The starting design was a nanobody (VHH) modelled against a Suppressor of fused-like domain-containing protein from Pseudomonadota, with all three CDR loops touching the target. Every structure here was predicted and every outcome was computed from those structures, so nothing was measured.

Target sequence: MGAKTWMLAILEADAREVLAARPMLDRDAAARLAAELFPHEAQQALGDADLSSTNPPDEYLHIGCFPGVSIVAAIDFALDRPSELPPHFLQVAGSRTVVLHAMHSVVDWFAFAVWRDGKLERSLSLAPDNGIVENIGPPMAFELPFWNGEHPAVDPEDDDEDEPPYPFPFHPLELGEAALSEFFGYQLEGIFDATLLDPETVPLARYERIK

Starting nanobody: EVQLLESGGGLVQAGDSLRLSCAASGRSFFLFWMGWFRQAPGKEREFVAAIIWGIGKTYYADSVKGRFTISRDNAKNTVYLQMNSLKPEDTAIYYCAAKNLEYDEEDFDWEVFKYWGQGTQVTVSS

Co-folded model of the target and the binder:
Amino acid sequence: MGAKTWMLAILEADAREVLAARPMLDRDAAARLAAELFPHEAQQALGDADLSSTNPPDEYLHIGCFPGVSIVAAIDFALDRPSELPPHFLQVAGSRTVVLHAMHSVVDWFAFAVWRDGKLERSLSLAPDNGIVENIGPPMAFELPFWNGEHPAVDPEDDDEDEPPYPFPFHPLELGEAALSEFFGYQLEGIFDATLLDPETVPLARYERIK
Amino acid sequence: EVQLLESGGGLVQAGDSLRLSCAASGRSFFLFWMGWFRQAPGKEREFVAAIIWGIGKTYYADSVKGRFTISRDNAKNTVYLQMNSLKPEDTAIYYCAAKNLEYDEEDFDWEVFKYWGQGTQVTVSS
């Protein structure tokens, strides 16, 4: 079941605060945003998904629109280099803050990026077999304990000398979970934390993509 | 728009080698399965080989294991199928195909692959 995400958030407000308040899903706004982001497709509304499901396969699109917070999950955001996000998505966002979050447990890959006022401020993408694929801008504060080795990928007591050393001072998916907590106030996997939102309580509109 | 374009097919003698190429374009394929399938006359498409682009892990049908090698070149955005020790039963149209790497699925049924090339003919005479 390992953790997977491919989502883009378009923000005018603090998503942690908005999502924790259990806001009502604005379905009309979600449908309009779907059409704006993917103007060469049609979208057929289905039953709802929720915020724990931000890794839809290519046939589907999950969108949540809330006061000042829009979350869009689509395979299109599974980008190994977040700086290569098609400009159309940034044009739709305008001056709003944009956060990309993507991770994939099969390849142990995590990527995220932040644009403010249309300008890329941070992009990180890494996987153990590929190294650091992209690293633009200074690390954000939530990243620093990981880069400082406070979350080692291999427990020092269990280190197996017969294996190559892990290439990062942390596991990419652990940083990926920390990024979900930082930007959105939830996690998909990890040690239970009652201060975090249960993502299953936040509905996302689900669409079939007709290309 | 995702596009896959095969090349390198032809007529060869049994025991010969050929290398097929699949030029991929339209997006990053880091998180994709890339594969080769083949279709002989009167038969369904059958799986030949696959690779997870991002980590380079490969899979082969039993009928080609040890004779065929799938690989990819990131700089050229191209997938290859090196075919050695060719046999007449390898005669087929060879297709390049792609699907998203979504779950831990080693599912190589041709019906789950979304993107396809037009195919290149390989004919092996005895």
């Amino acid at each position: 079941m390992g953790a997977k995400t491919w989502m883009l958030a378009i923000l005018e407000a603090d998503a942690r605060e908005v999502l924790a308040a259990r806001p009502m899903l604005d379905r009309d706004a979600a449908a309009r945003l779907a059409a704006e982001l993917f103007p060469h497709e049609a979208q057929q509304a289905l039953g709802d998904a929720d915020l724990s499901s931000t890794n839809p396969p290519d046939e589907y699109l999950h969108i949540g629109c809330f006061p000042g917070v829009s979350i869009v999950a689509a395979i299109d955001f599974a980008l190994d280099r977040p700086s290569e996000l098609p400009p159309h998505f940034l044009q739709v966002a305008g001056s709003r803050t944009v956060v990309l979050h993507a991770m994939h447990s099969v390849v142990d890959w995590f990527a995220f990026a932040v644009w403010r006022d249309g300008k890329l401020e941070r992009s990180l993408s890494l996987a153990p077999d590929n190294g650091i694929v992209e690293n633009i801008g200074p690390p954000m504060a939530f990243e620093l304990p990981f880069w400082n080795g406070e979350h080692p990928a291999v427990d020092p007591e269990d280190d197996d000398e017969d294996e190559p050393p892990y290439p990062f001072p942390f596991h990419p998916l652990e940083l990926g979970e920390a990024a979900l907590s930082e930007f959105f106030g939830y996690q998909l996997e990890g040690i239970f934390d009652a201060t975090l939102l249960d993502p299953e309580t936040v509905p996302l509109a689900r669409y079939e993509r007709i290309k | 728009e995702v596009q896959l374009l095969e090349s390198g097919g032809g007529l060869v003698q049994a025991g010969d080698s050929l290398r097929l190429s699949c030029a991929a374009s339209g997006r990053s394929f880091f998180l994709f399965w890339m594969g080769w399938f083949r279709q002989a006359p009167g038969k369904e498409r059958e799986f030949v080989a696959a690779i997870i682009w991002g980590i380079g892990k490969t899979y082969y049908a039993d009928s080609v294991k040890g004779r065929f090698t799938i690989s990819r070149d990131n700089a050229k955005n191209t997938v290859y199928l090196q075919m050695n020790s060719l046999k007449p039963e390898d005669t087929a149209i060879y297709y390049c195909a792609a699907k998203n790497l979504e779950y831990d699925e080693e599912d190589f049924d041709w019906e789950v692959f979304k993107y396809w090339g037009q195919g290149t003919q390989v004919t092996v005479s005895s």

Residues are numbered sequentially along each chain, without an antibody numbering scheme.

In CDR1, S28 hydrogen-bonded to target D80, F30 lay against target D80, W109 and N130, and L31 rested on the target's strand residues H104 and W109. In CDR2, the backbone of G54 hydrogen-bonded to target N130, while I55 leaned on the target's loop residues V107 and D129. In CDR3, L101 touched target H104 and V106 and used its backbone to hydrogen-bond to H104. Binder E102 sat against target P57 and hydrogen-bonded to the backbone of target D58, whose side chain formed a salt bridge with binder K114.

Each variant was compared with its parent, the best design up to that point.

## Variant 1: S28D

The CDR1 mutation S28D made the modelled interaction much weaker. Serine had hydrogen-bonded to D80 in a target loop, whereas with aspartate the nanobody could not be placed reliably. A hydroxyl can donate a hydrogen bond to a carboxylate, but a second carboxylate normally cannot, and it brings a repelling charge. That mismatch was the likely cause, and S28 stayed.

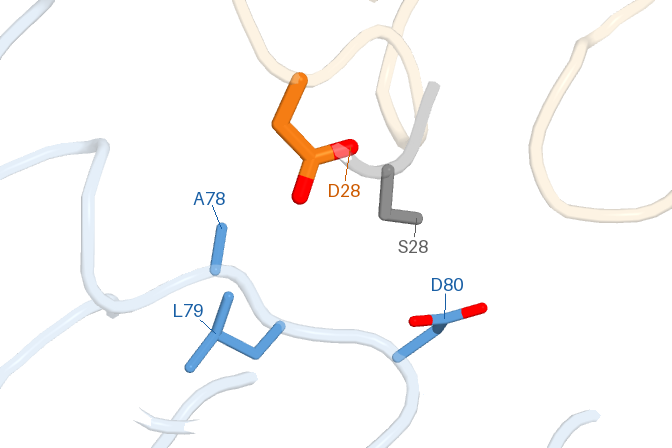
S28D near target A78, L79 and D80, with the old side chain in gray, the new one in orange and target residues in blue. Here and below, any dashes link polar atoms that lie close in one sampled model; the description keeps to bonds found in a majority of the models.

## Variant 2: L31Y

With L31Y, also in CDR1, the predicted interaction weakened sharply. Leucine had fitted against the rings of target H104 and W109, and the tyrosine variant gave no trustworthy pose to compare. An aromatic surface does not always welcome another ring: tyrosine is longer and more rigid than leucine and may not have fitted the space. The parent kept L31.

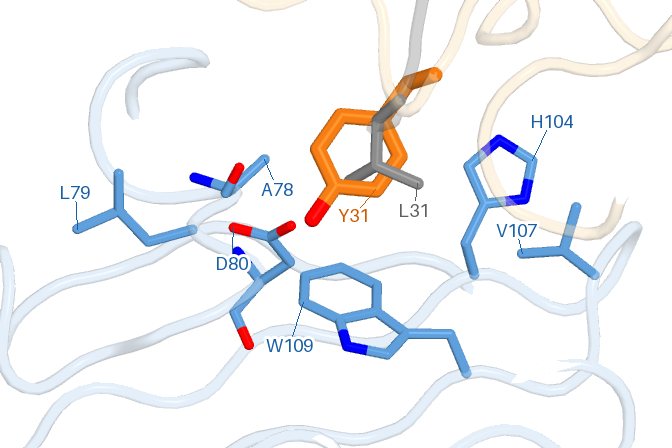
L31Y beside target H104, V107 and W109 and the stretch from A78 to D80.

## Variant 3: N100D

In CDR3, N100D gave a weaker modelled interaction. Asparagine and aspartate both only grazed target D58 and I75, so the contacts showed no clear difference. Because the two side chains have nearly the same shape, the added negative charge near target D58 was a plausible cause. The mutation was dropped.

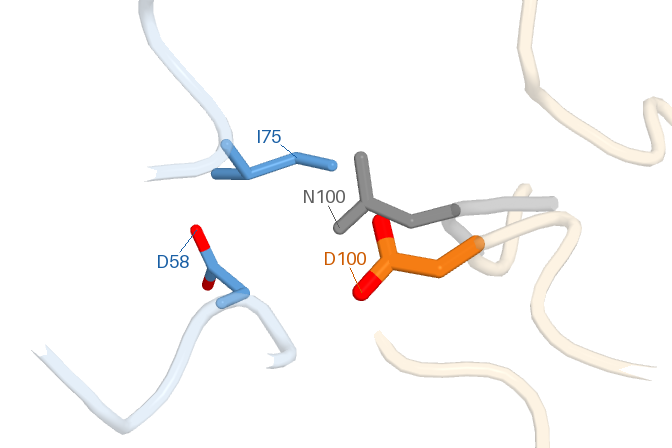
N100D with target D58 and I75.

## Variant 4: Y103K

Y103K in CDR3 left the modelled interaction essentially unchanged. Tyrosine had brushed target K4, P57 and V106, and lysine found no consistent partner. A residue on the rim of an interface can often change character at little cost, as this one seemed to. With nothing gained, the starting design remained the parent.

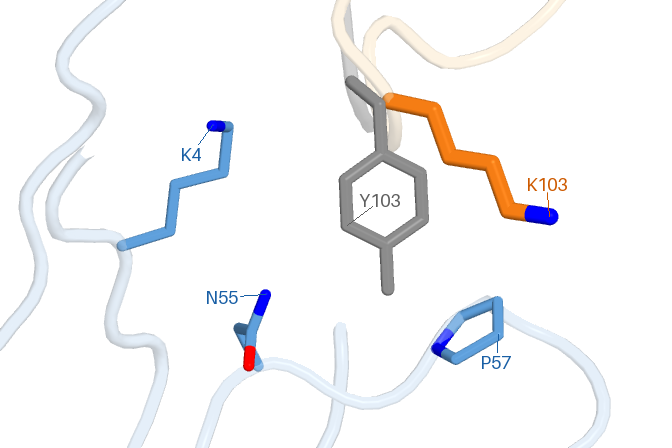
Y103K with the target's K4, N55 and P57.

## Variant 5: I55N

The modelled interaction grew stronger with I55N in CDR2. Isoleucine had lain against target V107 and D129. Asparagine kept the V107 contact and added a hydrogen bond to the backbone of target V106. Loops often leave backbone groups free to pair with an amide, and a polar side chain may also have been a better neighbour for the acidic D129. This variant became the parent.

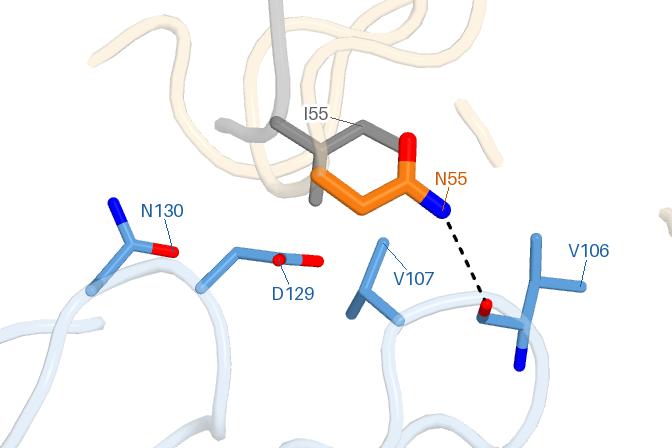
I55N among target V106, V107, D129 and N130.

## Variant 6: L101H

Introducing L101H into CDR3 greatly weakened the computed interaction. Leucine had nestled against target H104 and V106 while its backbone hydrogen-bonded to H104, and with histidine no dependable pose emerged. Histidine has the same backbone groups, but its flat, polar ring may have fitted too poorly to hold them in position. L101 was retained.

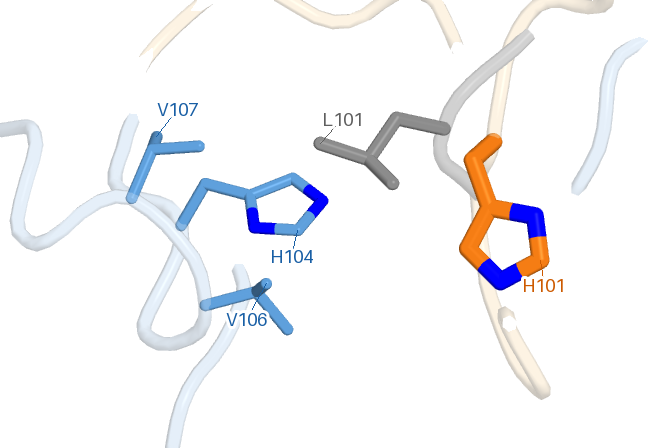
L101H facing target H104, V106 and V107.

## Variant 7: E102Y

E102Y, at the next CDR3 position, strengthened the modelled interaction. Glutamate had touched target P57 and hydrogen-bonded to the backbone of D58, but its charge lay close to that of target E59. Tyrosine preserved the P57 contact and the hydrogen bond, and also reached W6 on a target strand and I75 on a helix.

Relief of repulsion and added hydrophobic packing could both have helped, and this mutation could not separate them. The gain came even though binder Y103 lost its contact with target P57 and binder D104 lost a salt bridge to target K4. The parent now carried I55N and E102Y.

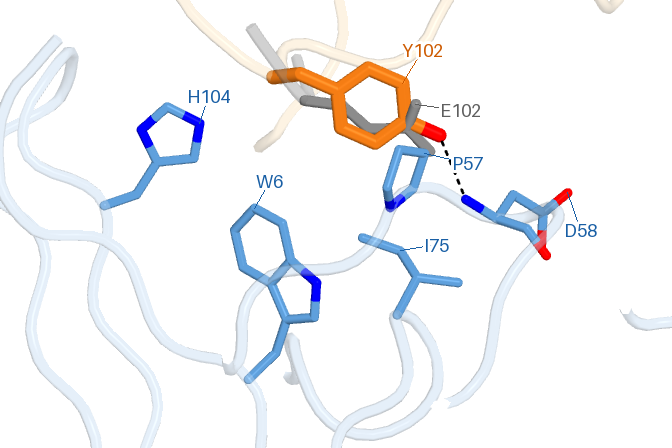
E102Y surrounded by target W6, P57, D58, I75 and H104.

## Variant 8: F30I

After F30I in CDR1, the predicted interaction was weaker. Phenylalanine had spanned target D80, V107, W109 and N130, while the shorter isoleucine reached only D80 and W109. New contacts appeared elsewhere: binder S28 hydrogen-bonded to the backbone of target D80, binder L31 met target W6, and the backbone of binder Y102 hydrogen-bonded to target H104. They apparently did not make up for the ring's broad coverage, and F30 stayed.

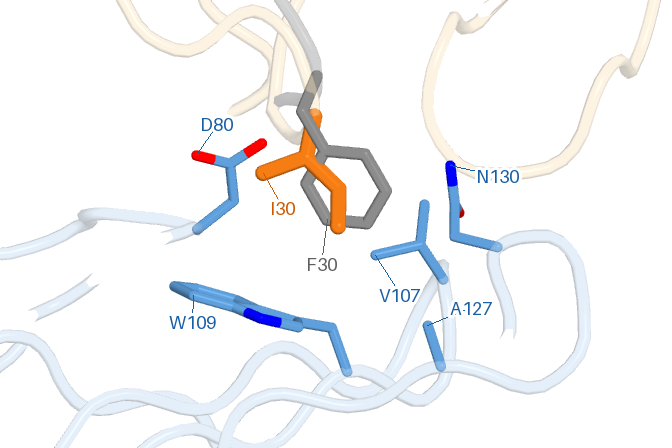
F30I against target D80, V107, W109 and N130.

## Variant 9: N100S

N100S in CDR3 produced a much weaker modelled interaction. Asparagine had only skimmed target I75, and serine made no lasting contact with the target. So small a difference did not explain so large a loss. An effect on the shape of CDR3 was possible but unproven, and the parent kept N100.

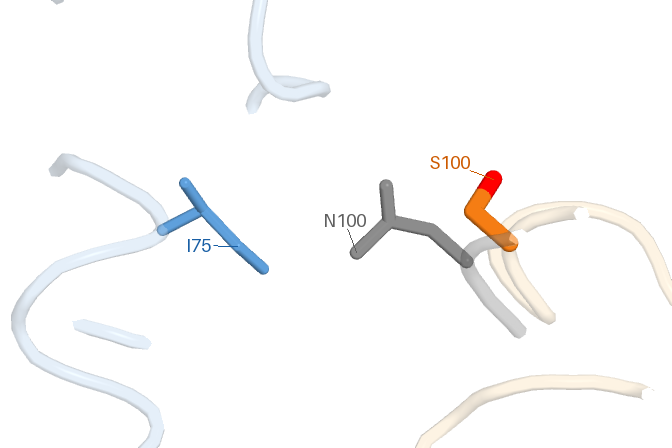
N100S next to target I75.

## Variant 10: Y103G

The computed interaction held level with Y103G in CDR3. In this parent, tyrosine rested on target M1, whereas glycine came only into glancing contact with target K4 and V106. That the whole side chain could be removed suggested that the M1 contact was worth little. The mutation was not carried forward.

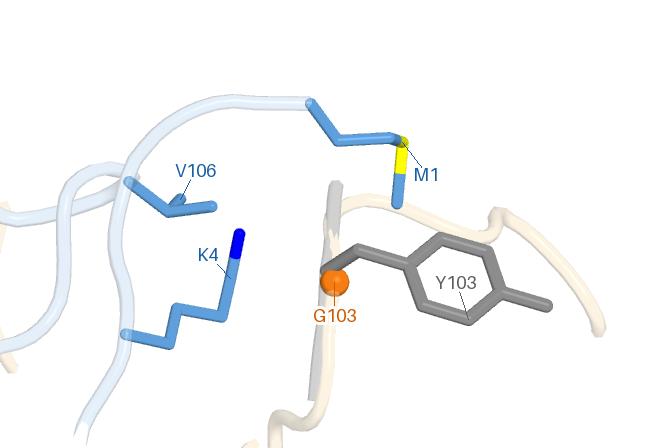
Y103G with target M1, K4 and V106.

## Variant 11: N100W

N100W made no appreciable difference to the modelled interaction. Where asparagine had scarcely reached target I75, tryptophan extended from CDR3 to press on both I75 and A78. Meanwhile, binder F30 lost its contact with target D80, and binder K114 was no longer near the like charge of target K211. These gains and losses may have cancelled, which shows why new packing has to be judged across the whole interface. The parent was unchanged.

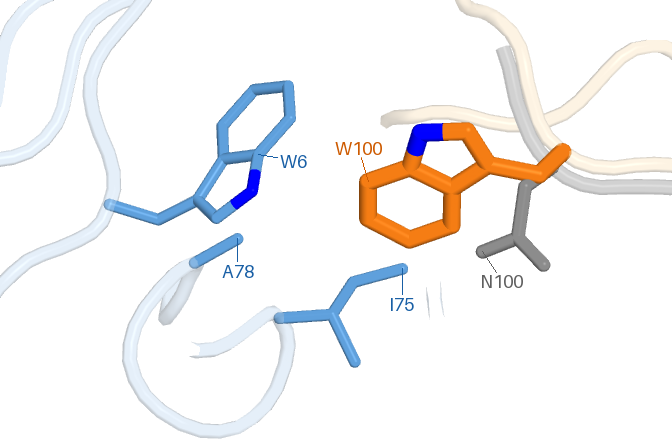
N100W near target W6, I75 and A78.

## Variant 12: G54T

In CDR2, G54T made the modelled interaction stronger. Glycine in this parent had only light contact with target V107, D129 and N130, while threonine settled against V107. Its small, branched side chain plausibly gave the valine a surface that glycine could not offer.

The neighbours adjusted as well: binder F30 came off target V107, and binder N55 lost its hydrogen bond to the backbone of target V106. That bond was evidently dispensable in this setting. G54T joined I55N and E102Y in the parent.

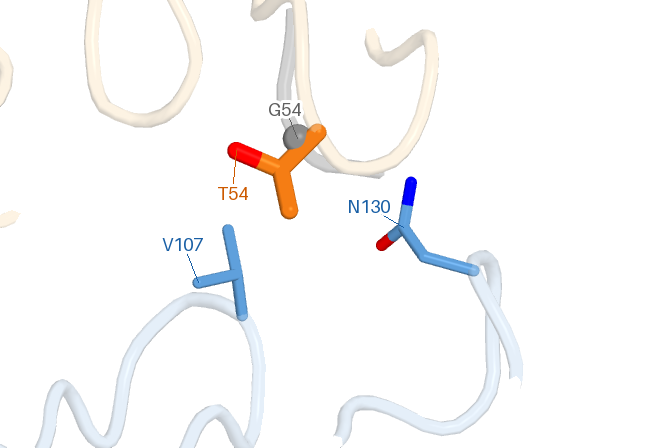
G54T beside target V107 and N130.

## Variant 13: F30I

Repeated on the parent containing T54, F30I weakened the predicted interaction severely. Isoleucine again held on to target D80 and W109 but lost N130. Binder S28 gained a hydrogen bond to the backbone of target D80, and binder L31 gained contacts with target W6 and A78, without rescuing the variant. The penalty was larger than before for reasons the contacts left unclear, a reminder that a mutation's cost can depend on its background. F30 was kept.

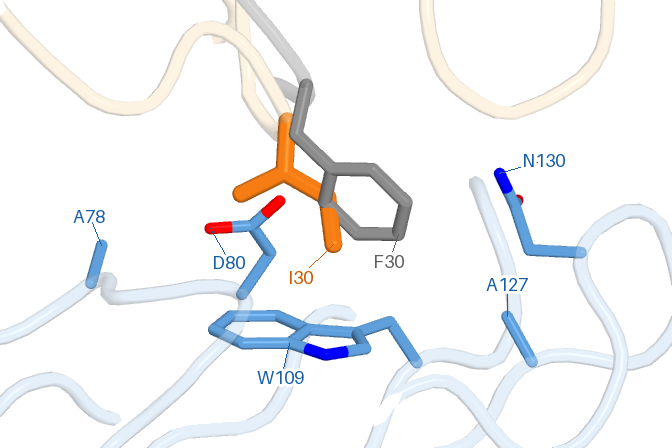
F30I with target A78, D80, W109 and N130.

## Variant 14: Y103G

On this same parent, Y103G left the modelled interaction about where it had been. Tyrosine and glycine both made only marginal contact with target K4, H104 and V106, and binder D104 lost its packing against target V106 at no evident cost. The side chain at position 103 again appeared to contribute little. The parent stayed as it was.

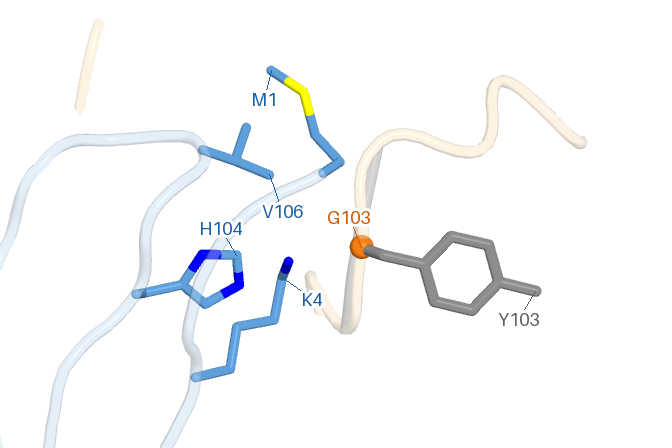
Y103G near target M1, K4, H104 and V106.

## Variant 15: F30G

A far weaker modelled interaction followed F30G in CDR1. Phenylalanine had covered target D80, W109 and N130, and without it the prediction settled on no reliable arrangement. Glycine removes the packing surface and makes a loop more flexible, and either effect could have contributed. Together with the isoleucine results, this pointed to a need for a large, flat side chain. The mutation was discarded.

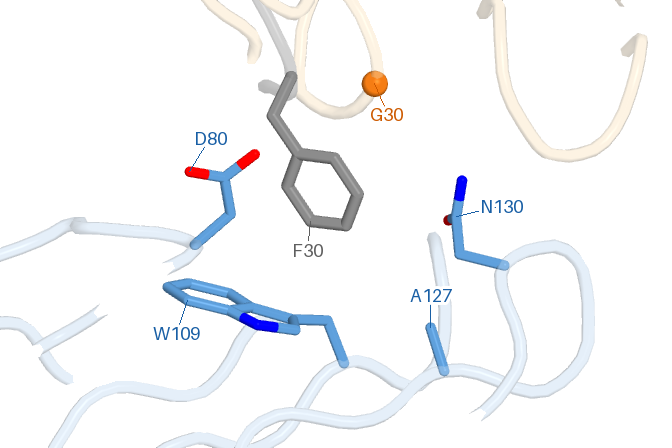
F30G opposite target D80, W109, A127 and N130.

## Variant 16: S28D

S28D, now made on the parent with three mutations, again left the computed interaction much weaker. This time there was a pose to inspect, and it placed aspartate close to the negative charge of target D80, where serine had made a hydrogen bond. Binder F30 also lost contact with target N130, although binder Y102 gained packing on target D58. The pose supported the earlier inference of charge repulsion, and S28 was retained.

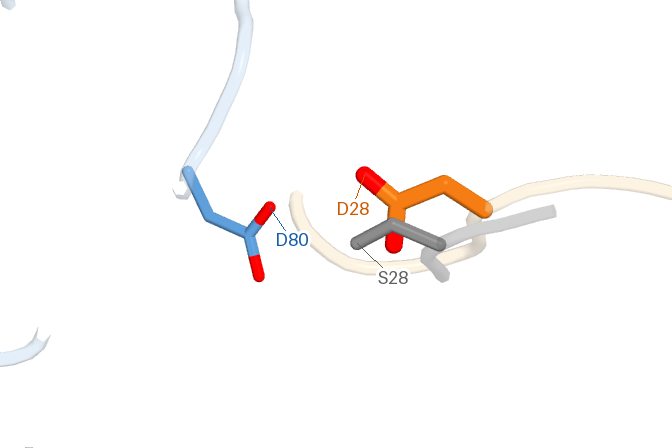
S28D next to target D80.

## The final design

The best design was variant 12, which combined G54T, I55N and E102Y. Its modelled interaction was much stronger than that of the starting nanobody, and its interface was predicted with confidence.

Final nanobody: EVQLLESGGGLVQAGDSLRLSCAASGRSFFLFWMGWFRQAPGKEREFVAAIIWTNGKTYYADSVKGRFTISRDNAKNTVYLQMNSLKPEDTAIYYCAAKNLYYDEEDFDWEVFKYWGQGTQVTVSS

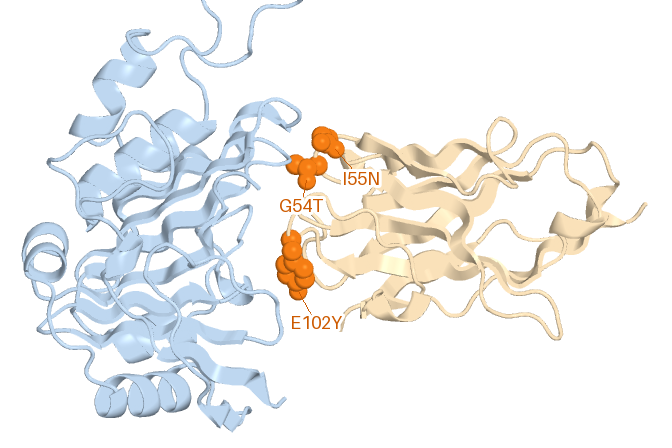
The whole final complex, with the target in pale blue, the binder in pale orange and the side chains changed by G54T, I55N and E102Y as orange spheres.

## What this target wants from a binder

The predictions favored keeping the contacts around target D80, H104 and W109 intact. In CDR1, that meant a neutral hydrogen-bond donor such as S28 facing target D80, the broad ring of F30 across target W109 and N130, and the aliphatic L31 on target H104 and W109. In CDR3, it meant L101, with its side chain and backbone both engaging target H104.

The predicted gains came on either side of this core. CDR2 did better with threonine at 54 and asparagine at 55, modest polar side chains that could still pack on target V107. At binder position 102, uncharged tyrosine reached target P57 and I75 while preserving the hydrogen bond to the backbone of target D58. Binder K114 kept its salt bridge to D58, though its contribution was never tested.

The models argued against placing acidic side chains near target D80 or the D58 and E59 pair, shrinking binder F30, and exchanging binder L31 for tyrosine or L101 for histidine. Light contact alone did not make a position safe to change: binder Y103 tolerated lysine and glycine, whereas N100 tolerated tryptophan but lost predicted strength with aspartate and much more with serine.